# Nanobody mutants against an Okeania NUDIX hydrolase

Target, a NUDIX hydrolase (possibly one domain) from unclassified Okeania: MPGRDYRKSVNDKNNKADFKVGVDNVIFSVDTQQNRLLVLLVMREKEPFINYWSLPGTLVIQGESLEAAAYRILAEKIKVKNLYLEQLYSFGGPERDPRESIYNCRYLSVSYFALVKHQKQQDYIQFYCVI

Starting nanobody, numbered sequentially: QVQLVESGGGLVQAGGTLKLSCAASGSISRLTAMAWYRQAPGKQRELVASIFFNGETKYADSVKGRFTISKDNAENTLYLRMNSLKPEDTAVYYCKAARGLSPFPAAYWGQGTQVTVSS

Here is the predicted structure of the unmutated complex.
Amino acid sequence: MPGRDYRKSVNDKNNKADFKVGVDNVIFSVDTQQNRLLVLLVMREKEPFINYWSLPGTLVIQGESLEAAAYRILAEKIKVKNLYLEQLYSFGGPERDPRESIYNCRYLSVSYFALVKHQKQQDYIQFYCVI
Amino acid sequence: QVQLVESGGGLVQAGGTLKLSCAASGSISRLTAMAWYRQAPGKQRELVASIFFNGETKYADSVKGRFTISKDNAENTLYLRMNSLKPEDTAVYYCKAARGLSPFPAAYWGQGTQVTVSS
Repeated sequence: MPGRDYRKSVNDKNNKADFKVGVDNVIFSVDTQQNRLLVLLVMREKEPFINYWSLPGTLVIQGESLEAAAYRILAEKIKVKNLYLEQLYSFGGPERDPRESIYNCRYLSVSYFALVKHQKQQDYIQFYCVI
Repeated sequence: QVQLVESGGGLVQAGGTLKLSCAASGSISRLTAMAWYRQAPGKQRELVASIFFNGETKYADSVKGRFTISKDNAENTLYLRMNSLKPEDTAVYYCKAARGLSPFPAAYWGQGTQVTVSS
């Protein structure tokens, strides 16, 4: 919670980072008729850049594996089933995630990917050309 | 890693026109969105206009039809053309850029440029 922990002294006896862990899904589609590589984005619901498009993602919740979080994104944000997801990469650079300055902790994002056949889109999801 | 430098602010009479510029430099190859925000004295910083890398734009209701956001990709410069300026548009205008497509992209801010509209 923003601002809550400033009132308490923290006795940290080692210099190890605390990470919150998130997952995002990079869902590719290939448009062979127009020779384009597309990536699925969802409409942002929060600032910064509300109503703009980003990769679908979430924080991992208590008791949840990274893979379970990746499949939960499909159900919650995309409403797609039966995709096969593979872990792609992890992004953990300091100051990469704007939430670090807000919540005074580090953030790690683990990306999963899939390749899908291009299908009819809904209002809150869109495929974008990236090449 | 990304530096944003605004320019073009100043004093203008109501009904006048200004064009703001924001030059982006540094590790700019992955900027996905850029925006103008403004902050009047004693008020919260508010979004004015934004542009996504596909060219899609959004505007605050208070400026629709009067302001135009654009970006010169060759010069990596963001613009805000402000027409029909009103005293209520008086504020410090800030450039903001987002890097990447993550659900929480990294964001960078400029130092701001003052716009003052006299009645």

All structures and changes in binding are computed, not measured.

## 1. F52->Y/A106->F

In the starting template, binder F52 in CDR2 rests against target L41, W53 and Y128, while A106 in CDR3 grazes target P98. The predicted outcome is a loss of affinity. The mutant has no reliable pose, so its contacts are unknown. A hydroxyl may be awkward in the largely nonpolar pocket around position 52, or a ring may be too bulky at 106.

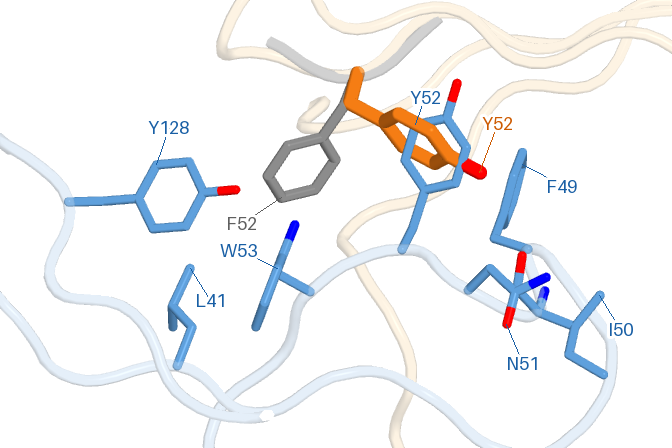
F52->Y on the template's pose near target L41, W53 and Y128, with the old side chain gray, the new one orange and the target blue. In every panel, a dashed line is a polar contact in that particular model; the description keeps to bonds found in a majority of the models.

## 2. M34->K/F52->L/L101->N/P105->K

Binder F52 and L101 (CDR3) both touch target L41, and L101 forms a main-chain hydrogen bond with target L55. P105 skims target P98, and M34 has no lasting partner. These mutations are expected to weaken binding. The model cannot place the mutant with confidence. A smaller residue at 52 and a polar one at 101 plausibly thin the hydrophobic cover over target L41.

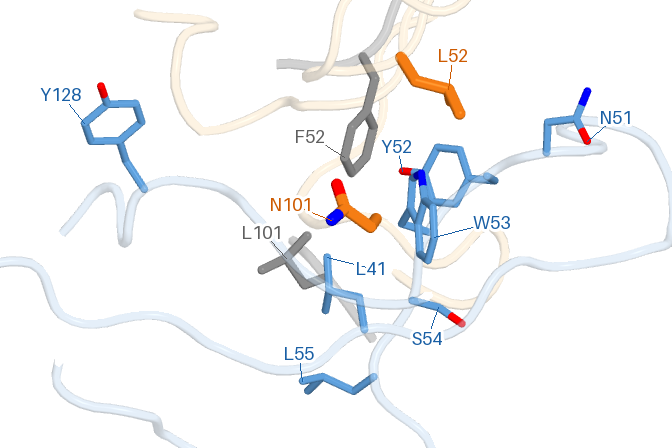
F52->L/L101->N with target L41, W53, L55 and Y128.

## 3. S50->L/N54->E/A98->F/L101->F

Binder N54 lies against target Y128, A98 against F49 and L101 against L41, while S50 makes no persistent contact. Predicted affinity is lower than the template's. No dependable pose emerges. Rings at 98 and 101 may overfill spaces that suit smaller aliphatic side chains.

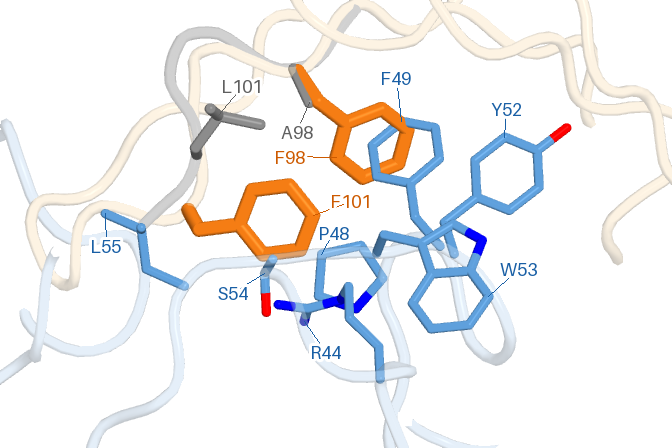
L101->F/A98->F on the template's pose, near target F49, W53 and L55.

## 4. S50->Y/F52->L/S102->V/P103->I

Binder P103 sits on target D24 and G57 and hydrogen-bonds through its backbone to R44. S102 brushes target S54, F52 occupies its pocket, and S50 has no regular partner. Modelled binding is reduced, and the pose is uncertain. Exchanging proline and serine for β-branched residues could reshape CDR3, although the CDR2 mutations may also contribute.

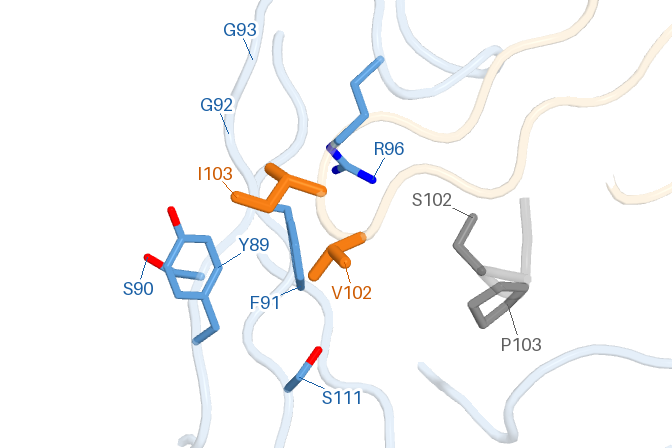
P103->I/S102->V on the template's pose, with target Y89, F91 and R96.

## 5. F52->L/N54->V/A98->W/L101->F

Between them, binder F52, N54, A98 and L101 cover target L41, F49, W53 and Y128. The prediction is a loss of affinity, with no trustworthy pose. All four replacements are hydrophobic, which suggests that this surface needs the appropriate shape as well as nonpolar character. Tryptophan, in particular, demands far more room than alanine.

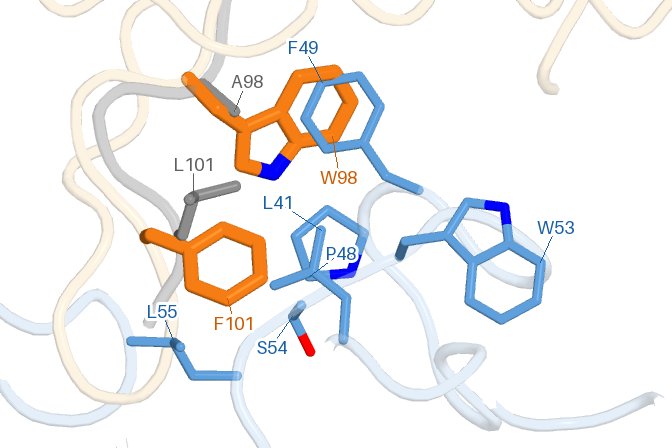
L101->F/A98->W on the template's pose, near target L41, F49 and W53.

## 6. A35->G/I51->L/N54->R/L101->M

Binder A35 and I51 do not consistently reach the target, whereas N54 meets target Y128 and L101 meets L41 and L55. Weaker binding is expected. The mutant's placement is unresolved, and contacts offer no explanation. Glycine at 35 might loosen the nanobody's own β-sheet.

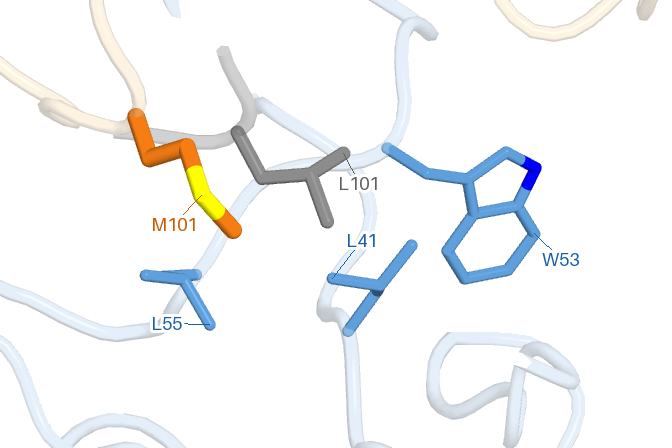
L101->M with target L41, W53 and L55.

## 7. K96->R/L101->E

Binder K96, at the base of CDR3, leans on target F49, and L101 leans on target L41. Relative to the template, computed affinity is lower, and no convincing pose is found. Arginine preserves the charge at 96, so the likelier cost is a carboxylate at 101 beside a nonpolar target residue.

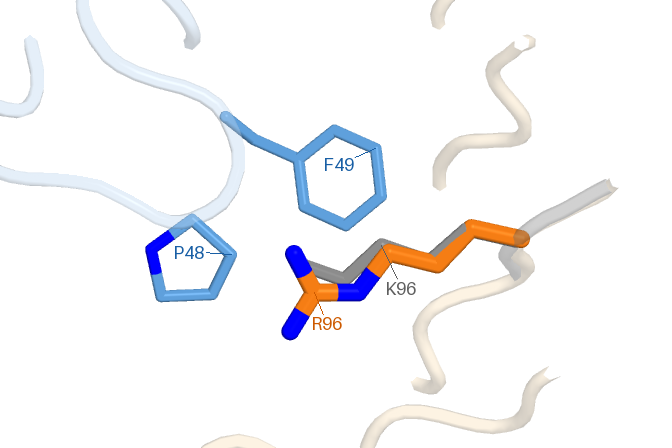
K96->R on the template's pose, beside target P48 and F49.

## 8. M34->L/I51->W/F52->V/N54->F

Binder F52 and N54 share target Y128, and F52 also reaches L41 and W53. M34 and I51 lack stable target contacts. Binding is predicted to be reduced, with the pose left in doubt. Valine probably cannot span the surface that phenylalanine covers, and tryptophan at the usually inward-facing position 51 may distort CDR2.

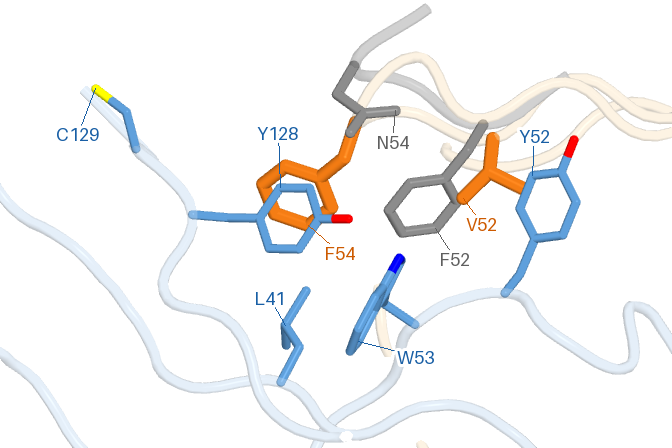
N54->F/F52->V on the template's pose, near target L41, W53 and Y128.

## 9. F52->Y/L101->I/S102->G/P103->D

Along with binder F52, this mutant alters the CDR3 stretch that touches target L41 and L55 (L101), S54 (S102), and D24, R44 and G57 (P103). A loss of affinity is predicted, without a secure pose. Aspartate at 103 could be repelled by target D24, and trading proline away while adding glycine probably makes the loop more mobile.

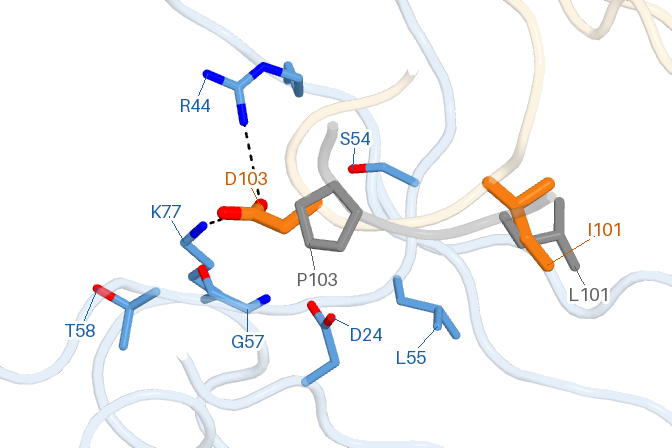
P103->D/L101->I with target D24, R44, L55 and G57.

## 10. L31->F/G100->K/F104->E/A106->D

Binder F104 lies against target R99 and A106 just reaches target P98. L31 and G100 have no steady partners. These mutations are expected to strengthen binding greatly, and the mutant becomes the template.

Binder E104 forms a salt bridge with target R99 and also touches L59. K100 forms a salt bridge with target D97, and D106 settles against target P98 and R99. F31 still has no lasting contact. The pairing is imperfect, since K100 is near the positive target R96 and R99, and D106 is near the negative D97.

The pose also shifts. Binder S50 now meets target F49, and E56 meets target Y52. The backbone hydrogen bond to target R44 passes from P103 to L101, which gives up its bond to L55, and F52 leaves target L41. Charge complementarity with the target's 96–99 segment is the probable source of the gain, though no single mutation can be credited.

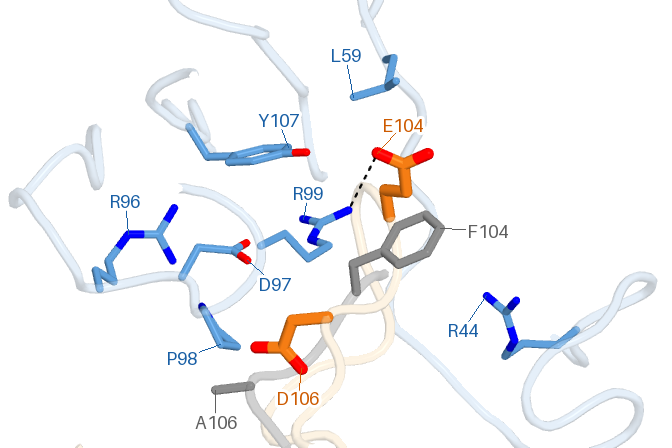
F104->E/A106->D with target L59, D97, P98 and R99.

## 11. R99->H/A107->L

Binder R99 hydrogen-bonds to the backbone of target R96, and A107 lightly touches target P98 and R99. Predicted affinity is lower than that of the new template. H99 holds no steady contact, while L107 rests on target P48. Binder A33 gains target Y52, but the S50–F49 and E56–Y52 contacts with the target disappear. Histidine is probably too short to keep arginine's hydrogen bond, and the added packing apparently does not offset the losses.

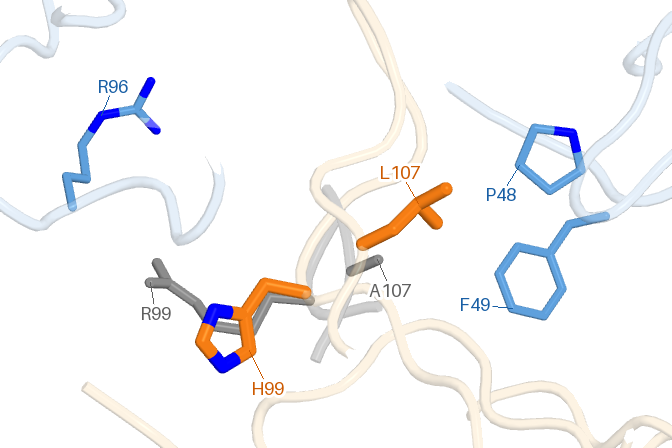
A107->L/R99->H with target P48, F49 and R96.

## 12. M34->V/I51->N/F53->T/L101->Y

Binder L101 now nestles among target R44, F49 and S54, with a backbone hydrogen bond to R44. F53 contacts target Y128, while M34 and I51 graze target F49 and Y52, respectively. Modelled binding is sharply reduced, and no reliable pose remains. Tyrosine may crowd the site at 101, threonine removes an aromatic partner for Y128, and asparagine at 51 could unsettle the nanobody's core.

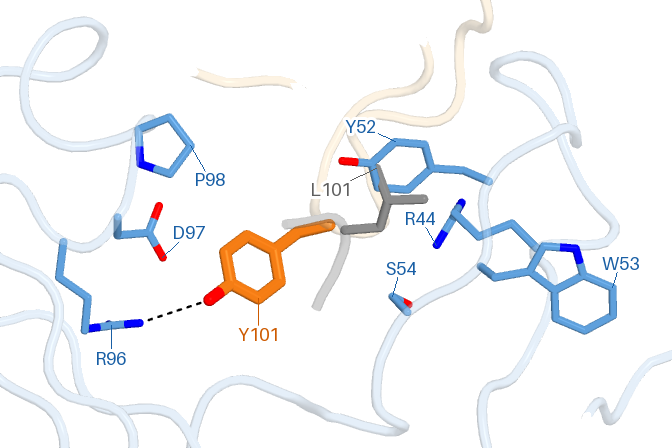
L101->Y with target R44, W53 and S54.

## 13. T32->M/A107->E

Binder T32 in CDR1 has no consistent target contact, and A107 sits at the edge of target P98 and R99. The predicted outcome is a gain of affinity, and both mutations enter the template. E107 lies along target R99 and Y103 and hydrogen-bonds to Y103, while M32 only brushes target W53. Glutamate has the length and the acceptor atoms to engage a tyrosine hydroxyl, which leucine cannot do. It is the likelier contributor, but neither mutation is tested alone.

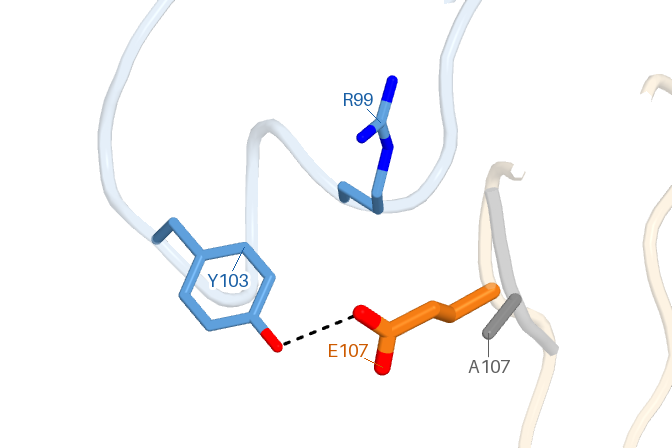
A107->E with target R99 and Y103.

## 14. T57->A/A98->S/K100->T/P105->N

Binder K100 forms the salt bridge to target D97. P105 fits against target R44 and P48 and hydrogen-bonds through its backbone to target R99. A98 touches target F49, and T57 skims target Y52. Much weaker binding is expected, and the mutant cannot be placed confidently. Threonine cannot keep the ion pair, and losing proline may relax the turn that presents the acidic residues on either side.

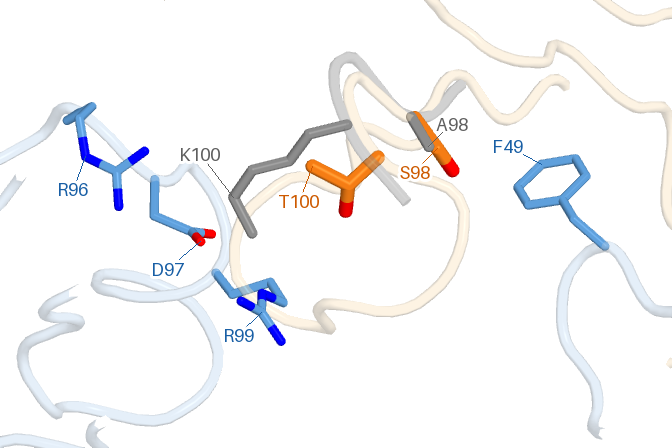
K100->T/A98->S on the template's pose, near target F49, D97 and R99.

## 15. E56->R/P103->F/E104->A/D106->P

Binder P103 is seated among target G22, V23, D24, T58 and S109. E104 pairs with target R99 and touches L59, D106 adjoins target P98 and R99, and E56 rests on target Y52. Computed affinity is far below the template's, with no credible pose. The mutant removes two carboxylates around target R99 and puts a large ring in a site that seems sized for proline, and either could account for the drop.

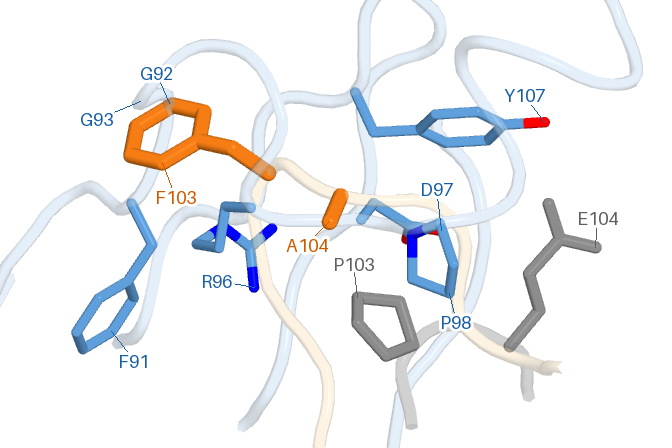
P103->F/E104->A on the template's pose, with target F91, R96, D97 and P98.

## 16. F53->Q/D106->G

Binder F53 contacts target Y128, and D106 lies against target P98 and R99, close to the like-charged D97. Binding is predicted to be greatly reduced, and the pose is undetermined. Any relief of repulsion from D97 is apparently outweighed by lost aromatic packing at 53, lost contacts and rigidity at 106, or both.

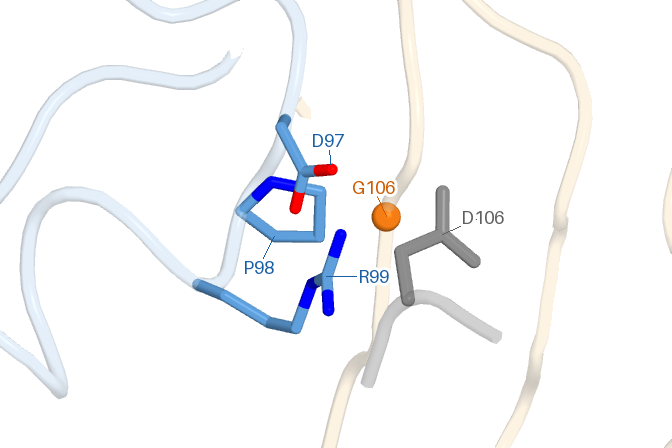
D106->G on the template's pose, near target D97, P98 and R99.

## Final design and what the predictions favor

The best design is mutant 13, which carries L31->F/T32->M/G100->K/F104->E/A106->D/A107->E. It is predicted to bind far better than the starting nanobody, with moderate confidence in the modelled interface.

Final sequence: QVQLVESGGGLVQAGGTLKLSCAASGSISRFMAMAWYRQAPGKQRELVASIFFNGETKYADSVKGRFTISKDNAENTLYLRMNSLKPEDTAVYYCKAARKLSPEPDEYWGQGTQVTVSS

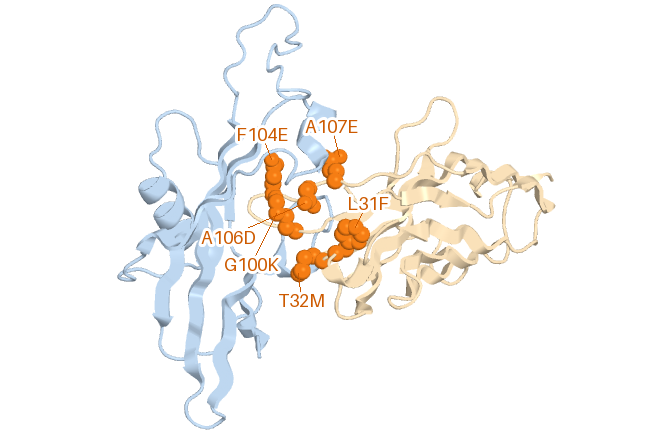
The final complex, with the target pale blue, the binder pale orange and the side chains that differ from the start as orange spheres.

The predictions favor a CDR3 that matches the charged and polar groups around target residues 96–103. Binder K100 supplies a positive partner for target D97, and binder R99 a long hydrogen-bond donor for the backbone of target R96. Acidic residues at 104, 106 and 107 surround target R99, with E104 forming the salt bridge and E107 reaching target Y103.

The rest of the loop appears to depend on shape: leucine at 101 against target R44 and F49, serine at 102 bonding to the backbone of target L55, and compact prolines at 103 and 105. On the target's aromatic surface, the models favor small binder residues (A33, A35, S50 and A98) around F49, and phenylalanines at 52 and 53, the first against target Y52 and W53 and the second against Y128.

The predictions argue against added bulk at binder positions 98 and 103, replacing F52, F53 or L101 even with similar residues, and removing the CDR3 charges or prolines. Because every mutant combines several mutations, these preferences are inferences from groups of changes.